How does an antibody grip a surface where acids and bases lie side by side, with only small nonpolar patches between them? That is the problem posed by this site on a DUF4440 domain-containing protein from Rhizobium. A helix mixes charged and greasy side chains, while the neighboring strands and loops offer arginines, acids and an exposed proline-glycine stretch. Any charge the binder covers needs a partner to replace the water it loses.

Target: MTVEYELLEAERALYDAMVRKDIGALEGILHSDLIFVHSTALVEDRPAYLASVAANRYRYESIVPRPGGITRAYGDFALMSAEVDMNATLHVQVVLGWVREASRWLLVLRHAARIP

Starting antibody Fv: VH: DVQLQESGPSLVKPSQTLSLTCSVTGDSISVKVLSWIRKFPGNRLEYMGFVRDDRRKFYNPSLKSRISITRDTSKNQYYLDLNSVTTEDTATYYCANDILDYWGQGTLVTVSA VL: DIVLTQSPATLSVTPGNSVSLSCRASQSITTILHWYQQKSHESPRLLIKYAKTLESGIPSRFSGSGSGTDFTLSINSVETEDFGMYFCQQVYRELTTFGGGTKLEIK

This is the structural model for those sequences.
């Protein structure tokens, strides 16, 4: 499997876990050093984000990256970007940062910015 | 509004290269990613690939060695080249935007000796 | 790879009756499924996005439902202008597939 395919599957797993609010799955995806930046500019670390998902603070119905995104790998670090449609109607630019530890890609960065 | 229009030959001989142009008019700046799709005579649709404004490209693996999608931003035109065609490439070819809510009218290409 | 299976392949209906068209995904795609209509000699037209959201300008007799693997397009009181092909589509980045289509024809 290529690194690009591995990262694509990690992204798909992340978005599925967010939509399903699957805390166990998120615990396996989110790195301890996570920086999660919401499109509102709210910033959460891993414990705060997990608590917010468990408390149903965010409405995730669908999270779908559009074609034409970018993946760049630098050994055990990678960046992915795409324009993403959230809940069909919210259009955001997303950057994801991943590190590979023990043969697993873990999310260290999620940054979203609104596209007007 | 955005308008997409396919153009090119309607008949191509086997082993030749099929070359099509998609012209974008109207609000062309809103088209960042241009996709090509084809419909075979049995009504099966196939997503062929895309090119984006910054020339990032994707080709369906079934076509990867034969397909090239390019653009000329100065002309607001996008190009499909499909090499080494056979009669199995006979289809109506469409261009469309990234989320496939804007489609061209389509152009029928017949591959025949 | 995700395979979409549409059934039936052909559906014959008398105008005024209601119909349901099925699309089944080989694995869960949550609600990320779109429906298109294509009439003879026309390009595909987007009807419904994200399983149930009606596209602007599409008559309210069209509706969509489903999530996971089983999806339905319903047409309440079919009109003569509705005859043609219907395709479902799933998409994730550049990973796009279409169903084989259902032909809706006059009985």
């Amino acid at each position: 499997m290529t690194v690009e395919y591995e990262l694509l599957e990690a992204e798909r797993a992340l978005y599925d876990a967010m939509v399903r609010k699957d805390i166990g799955a998120l615990e396996g995806i989110l790195h301890s050093d996570l920086i999660f930046v919401h499109s509102t500019a709210l910033v959460e670390d891993r414990p705060a984000y997990l608590a917010s998902v468990a408390a149903n603070r965010y409405r995730y119905e669908s999270i779908v990256p559009r074609p034409g995104g970018i993946t760049r790998a630098y050994g055990d670090f990678a960046l992915m970007s795409a324009e993403v449609d959230m809940n069909a109607t919210l259009h955001v630019q997303v950057v994801l940062g991943w590190v590979r530890e023990a043969s697993r890609w873990l999310l260290v960065l999620r940054h979203a910015a609104r596209i007007p | 509004d955005v308008q997409l229009q396919e153009s090119g030959p309607s008949l191509v001989k086997p082993s030749q290269t099929l070359s099509l142009t998609c012209s974008v008019t109207g609000d062309s700046i809103s088209v960042k990613v241009l996709s090509w799709i084809r419909k075979f005579p049995g009504n099966r649709l196939e997503y062929m690939g895309f090119v984006r404004d910054d020339r990032r490209k994707f080709y369906n693996p079934s076509l990867k060695s034969r397909i090239s999608i390019t653009r000329d931003t100065s002309k607001n035109q996008y190009y499909l080249d499909l090499n080494s065609v056979t009669t199995e490439d006979t289809a109506t070819y469409y261009c469309a935007n990234d989320i496939l809510d804007y489609w061209g009218q389509g152009t029928l290409v017949t591959v025949s000796a | 790879d995700i395979v979409l299976t549409q059934s039936p392949a052909t559906l014959s209906v008398t105008p005024g009756n209601s119909v349901s068209l099925s699309c089944r995904a080989s694995q869960s795609i949550t609600t990320i499924l779109h429906w298109y209509q294509q009439k003879s000699h026309e390009s595909p037209r987007l009807l419904i996005k994200y399983a149930k959201t009606l596209e602007s300008g599409i008559p309210s007799r069209f509706s969509g439902s489903g999530s996971g693997t089983d999806f339905t397009l319903s047409i309440n009181s079919v009109e003569t202008e509705d005859f043609g092909m219907y395709f479902c589509q799933q998409v994730y980045r550049e990973l796009t597939t279409f169903g084989g289509g259902t032909k809706l024809e006059i009985k």

All structures and binding outcomes here come from computation, with none measured in a laboratory. Numbering is sequential along each chain rather than by an antibody scheme. Each candidate is made from, and compared with, the best design so far, called the parent.

## Candidate 1: light-chain Y92

Q: What does light-chain Y92->V do in CDR-L3?

A: It causes a large predicted loss, and the parent stays. The tyrosine hydrogen-bonds to target E11 and lies against target R12, Y15 and P65. With valine, no reliable binding arrangement emerges. Valine is short and has no hydroxyl, so it probably can neither span that surface nor replace the hydrogen bond.

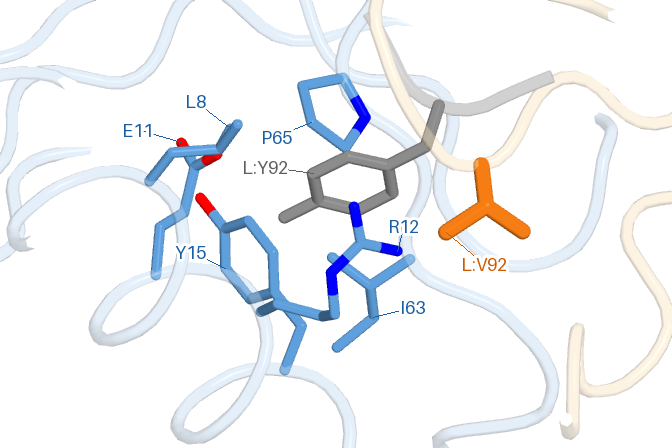
Light-chain Y92->V laid onto the parent's pose, with the old side chain gray, the new one orange, and target residues including E11, R12, Y15 and P65 blue. Only one of the repeated predictions is pictured each time, with dashes for its possible hydrogen bonds; the text goes by what most predictions agree on, which may be fewer bonds.

## Candidate 2: light-chain E94

Q: How does light-chain E94->W, in the same loop, fare?

A: This candidate is a better predicted binder and becomes the parent. The glutamate sits near another acid, target E4, whereas tryptophan rests on target Y5 and L8 and hydrogen-bonds to target E9. Relieving repulsion and covering a nonpolar patch of helix plausibly both contribute.

The binder also shifts. Heavy-chain V33, R55 and D98 gain contacts with target G68, R72 and P67, respectively, while light-chain Y92 and R93 lose their bonds to target E11.

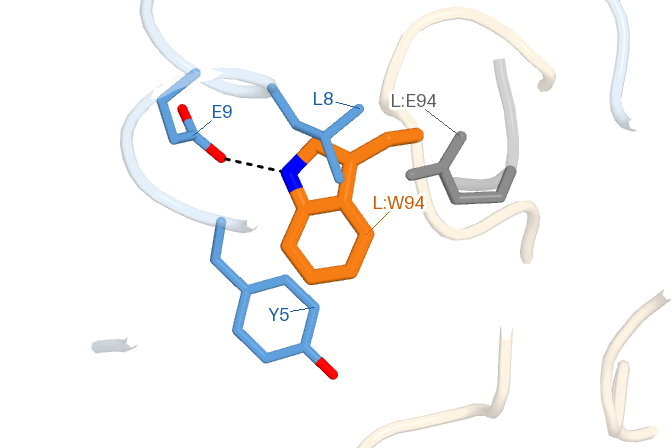
Light-chain E94->W beside target Y5, L8 and E9, with the old binder laid onto the new pose.

## Candidate 3: light-chain I32

Q: What follows from light-chain I32->T in CDR-L1?

A: Predicted binding is about unchanged, so isoleucine stays. Both side chains touch target V64, suggesting that the smaller, similarly branched threonine can do much the same job. Nearby, light-chain Y50 trades contact with target S62 for a hydrogen bond and packing with target D85.

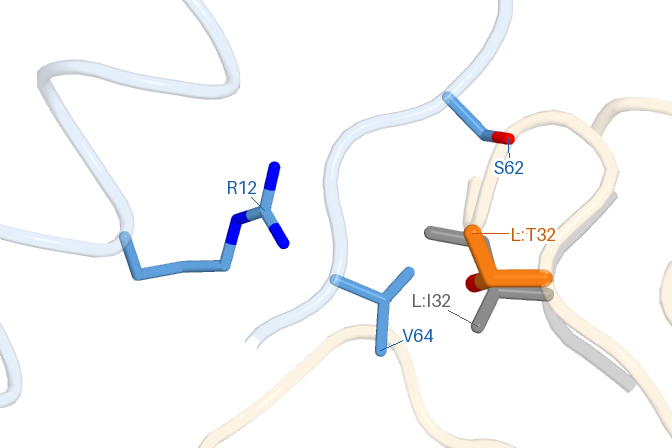
Light-chain I32->T with target R12, S62 and V64.

## Candidate 4: heavy-chain D98

Q: What happens when heavy-chain D98->R reverses a charge in CDR-H3?

A: The predicted effect is strongly negative, and the mutation is dropped. Although close to the acidic target E83, the aspartate forms a salt bridge with target R66 and touches target P67. The arginine variant cannot be placed with confidence, probably because an attraction to target R66 becomes a repulsion.

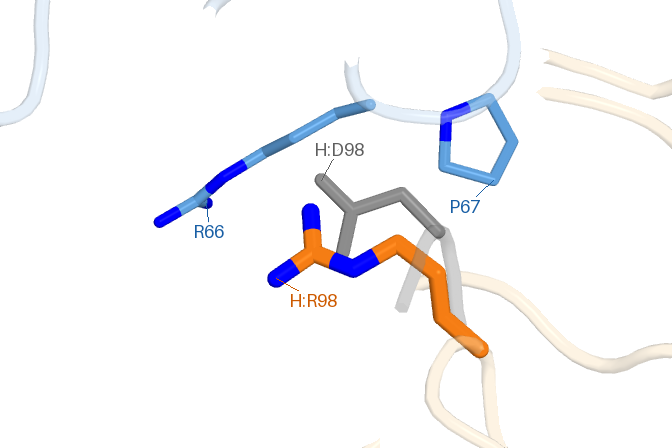
Heavy-chain D98->R with target R66 and P67.

## Candidate 5: light-chain Y92

Q: How does light-chain Y92->R compare with the parent?

A: It is a poorer predicted binder and is set aside. In this parent, the tyrosine lies against target R12 and D16, with a backbone hydrogen bond to the former and a hydrogen bond to the latter. Arginine makes a salt bridge with target D16 but brings positive charge beside target R12, and heavy-chain V33 and R55 lose contacts. The new ion pair apparently does not repay those costs.

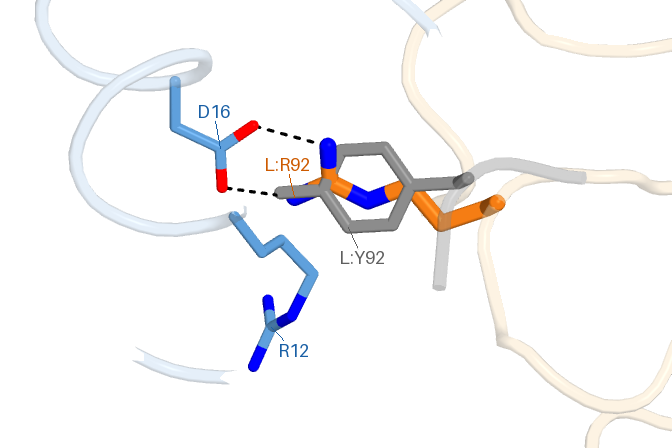
Light-chain Y92->R with target R12 and D16.

## Candidate 6: heavy-chain R55

Q: What is the effect of heavy-chain R55->K in CDR-H2?

A: It is expected to hurt greatly, so arginine remains. The parent's residue makes a backbone hydrogen bond with target R72 despite their like charges, while the lysine variant yields no dependable complex. Lysine keeps both backbone and charge, so these contacts do not explain the result.

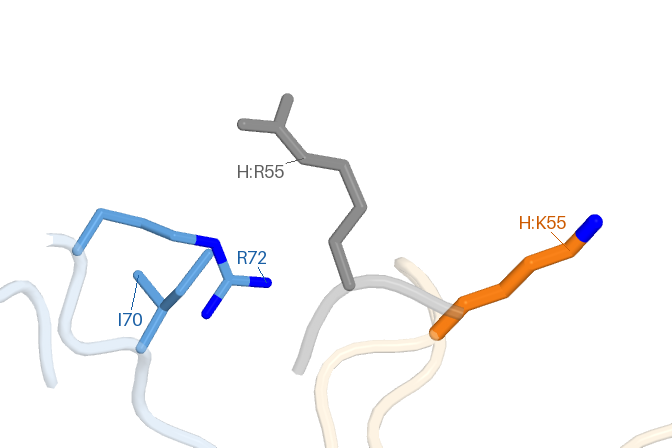
Heavy-chain R55->K laid onto the parent's pose near target I70 and R72.

## Candidate 7: light-chain W94

Q: What comes of light-chain W94->Q?

A: The predicted loss is large, and tryptophan is retained. Its ring covers target Y5 and L8 while hydrogen-bonding to target E9; with glutamine, the binder's placement becomes uncertain. Glutamine is also neutral and can donate a hydrogen bond, which suggests that the broad ring itself matters.

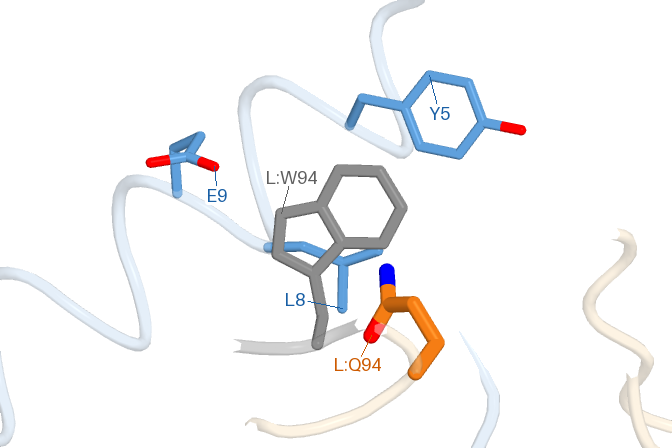
Light-chain W94->Q laid onto the parent's pose by target Y5, L8 and E9.

## Candidate 8: light-chain R93

Q: Where does light-chain R93->Y, in CDR-L3, leave the design?

A: It brings a predicted gain and is carried forward. Arginine's salt bridge with target E9 gives way to a hydrogen bond and packing against the same residue. Light-chain W94 also settles against target E9, and heavy-chain Y59 gains a backbone hydrogen bond with target Y5. A closer fit along the helix may be worth more than the ion pair.

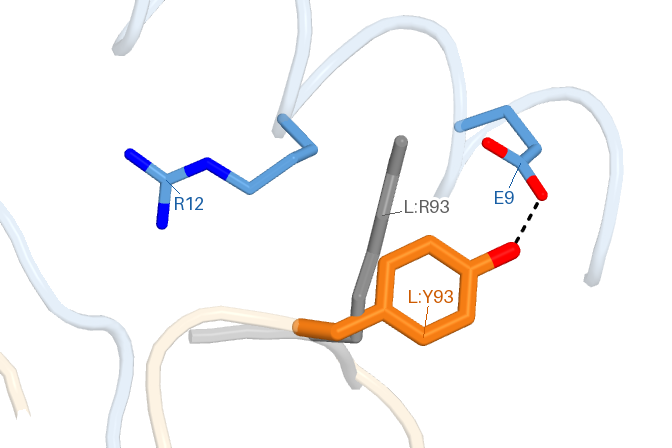
Light-chain R93->Y with target E9 and R12.

## Candidate 9: light-chain I32

Q: How does the design respond to light-chain I32->L?

A: The predicted effect is negative, and the parent stands. Isoleucine now touches target S62 and V64, but leucine reaches only V64. Heavy-chain R56, Y59 and D98 lose contacts, although heavy-chain K32 gains a salt bridge with target E83. Since threonine is tolerated in an earlier parent, branching next to the backbone, which leucine lacks, may matter more than greasiness.

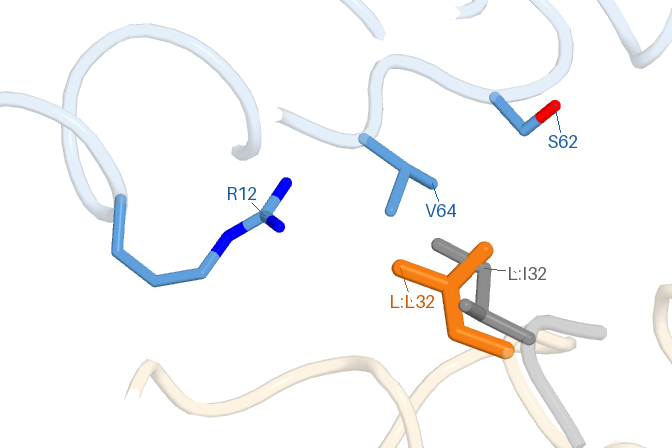
Light-chain I32->L with target R12, S62 and V64.

## Candidate 10: light-chain W94

Q: What does light-chain W94->R do?

A: It makes a poorer predicted binder and is not kept. Arginine forms a salt bridge with target E4 and still touches target L8, but gives up tryptophan's contacts with target Y5 and E9. The binder shifts, and heavy-chain Y59 and P61 also lose target Y5. Matching the helix's charge seems less valuable here than covering it with a ring.

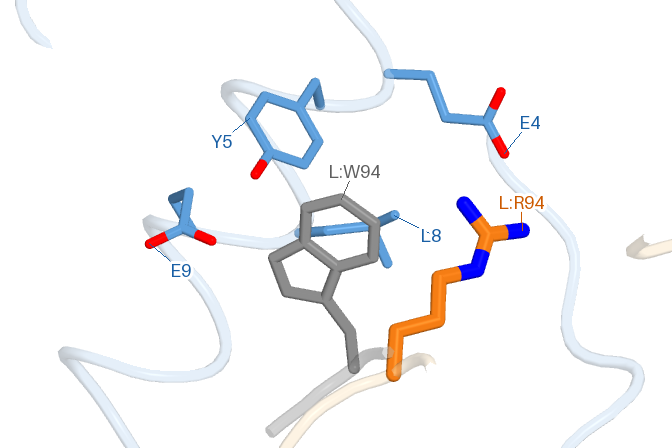
Light-chain W94->R with target E4, Y5, L8 and E9.

## Candidate 11: heavy-chain Y59

Q: What results from heavy-chain Y59->I in CDR-H2?

A: The predicted effect is roughly neutral, and the parent keeps tyrosine. Both residues make a backbone hydrogen bond with target Y5, which probably explains why this exchange of side chains matters little.

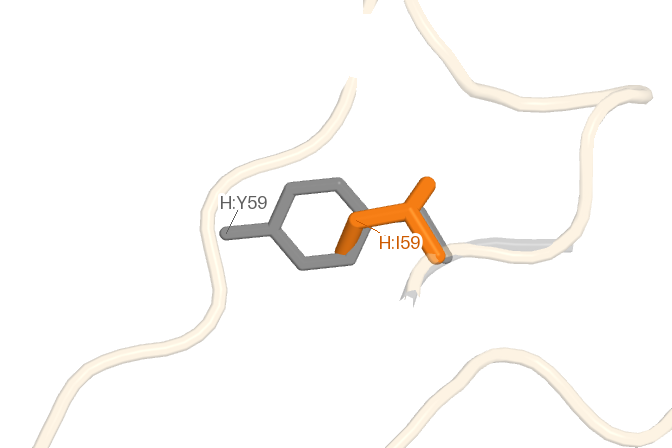
Heavy-chain Y59->I, with no target residue close enough to be drawn.

## Candidate 12: heavy-chain V33

Q: How does heavy-chain V33->N in CDR-H1 turn out?

A: It is a far poorer predicted binder and is discarded. Valine sits against target P67 and G68, whereas the asparagine variant finds no convincing placement. A polar amide would probably shed water on this patch without finding enough hydrogen-bond partners.

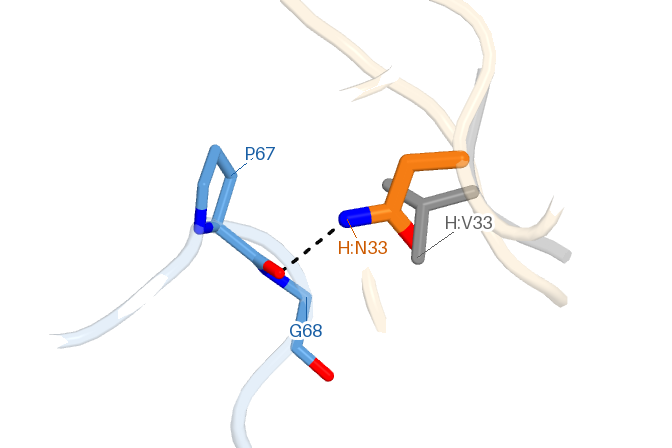
Heavy-chain V33->N with target P67 and G68.

## Candidate 13: heavy-chain I99

Q: What happens with heavy-chain I99->E in CDR-H3?

A: A large predicted loss leaves the parent in place. Isoleucine leans against target R66, and although glutamate could in principle pair with that arginine, no trustworthy complex results. Arginine also offers a hydrocarbon stem and a flat face, so this position may need nonpolar packing more than a second acid beside heavy-chain D98.

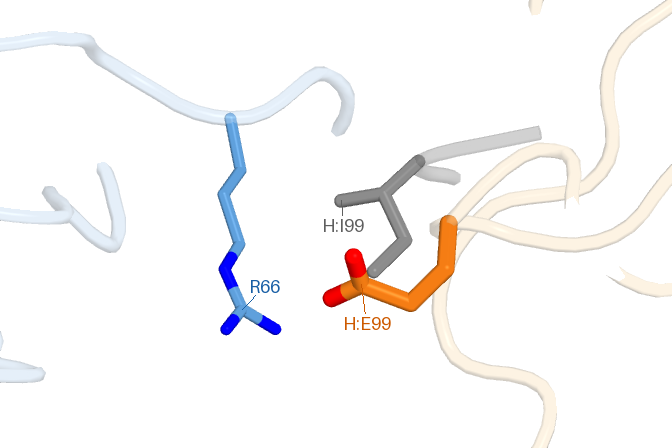
Heavy-chain I99->E laid onto the parent's pose at target R66.

## Candidate 14: heavy-chain R55

Q: What does the charge reversal heavy-chain R55->E bring?

A: Its predicted effect is strongly negative, so arginine stays. In this parent, the arginine lies against target R72 despite the like charge; glutamate leaves the binding arrangement unresolved. With lysine also faring badly, charge alone cannot be the explanation. Arginine's flat guanidinium group may provide packing that neither replacement can.

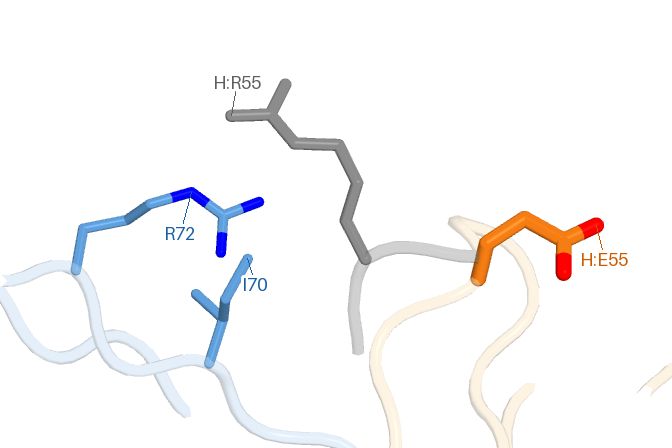
Heavy-chain R55->E laid onto the parent's pose near target I70 and R72.

## Candidate 15: heavy-chain D98

Q: How does heavy-chain D98->R fare now that the parent carries light-chain Y93?

A: Again it is expected to hurt greatly and is dropped. Aspartate still pairs with target R66 and touches target P67, and the arginine variant again has no reliable placement. The repeat supports the inference that positive charge is unwelcome here.

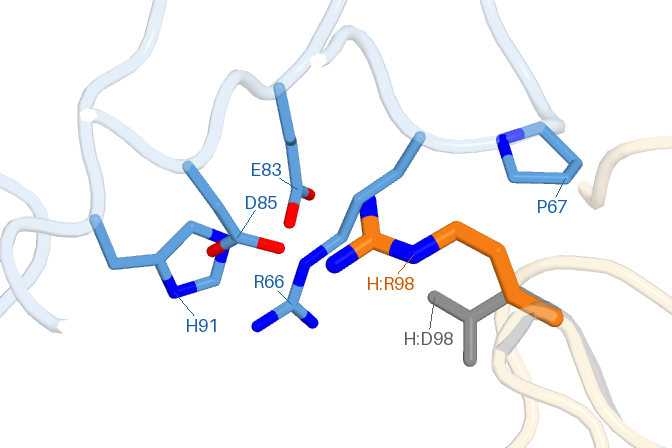
Heavy-chain D98->R laid onto the parent's pose among target residues including R66, P67, E83 and D85.

## Candidate 16: light-chain T30

Q: What is the effect of light-chain T30->Y in CDR-L1?

A: It is expected to help, and it joins the parent. Threonine makes no consistent contact, whereas tyrosine reaches target V19 and R20 farther along the helix. The added surface apparently outweighs the loss of light-chain W94's packing against target E9, to which it still hydrogen-bonds.

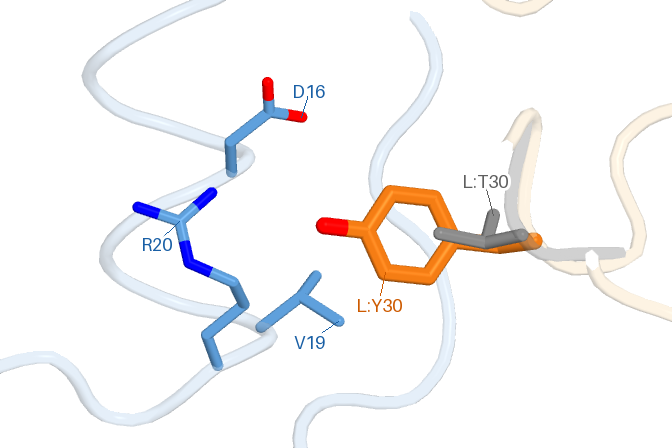
Light-chain T30->Y with target D16, V19 and R20.

## What this target wants

The best design is candidate 16, a far better predicted binder than the start. It carries light-chain E94->W, R93->Y and T30->Y.

Final Fv: VH: DVQLQESGPSLVKPSQTLSLTCSVTGDSISVKVLSWIRKFPGNRLEYMGFVRDDRRKFYNPSLKSRISITRDTSKNQYYLDLNSVTTEDTATYYCANDILDYWGQGTLVTVSA VL: DIVLTQSPATLSVTPGNSVSLSCRASQSIYTILHWYQQKSHESPRLLIKYAKTLESGIPSRFSGSGSGTDFTLSINSVETEDFGMYFCQQVYYWLTTFGGGTKLEIK

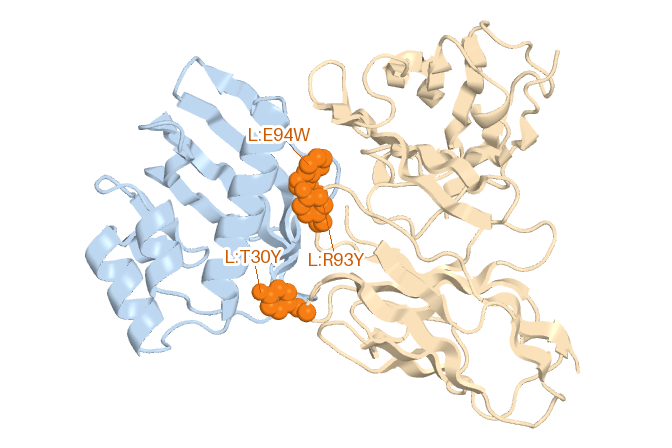
The whole final complex, with the target pale blue, the binder pale orange and the side chains that differ from the start as orange spheres.

Along the target's helix, the predictions favor aromatic side chains: light-chain W94 on target Y5, L8 and E9, light-chain Y93 on target E9, light-chain Y92 on target R12 and D16, and light-chain Y30 on target V19 and R20. The first three combine packing with hydrogen bonds to acids, and each is predicted to outperform arginine despite its salt bridge.

Across the loops and strands, they favor keeping the acidic heavy-chain D98 and nonpolar heavy-chain I99 at target R66, the small, greasy heavy-chain V33 on target P67 and G68, and heavy-chain R55 beside target R72. Light-chain position 32 suits isoleucine or threonine against target V64, and heavy-chain position 59 accepts tyrosine or isoleucine.

The predictions argue against replacing the light-chain rings at 92 to 94 with smaller or charged residues, putting polar groups at heavy-chain 33 or 99, and reversing the charge at heavy-chain 55 or 98. Even the conservative heavy-chain R55->K and light-chain I32->L bring predicted losses, so shape deserves as much attention as charge.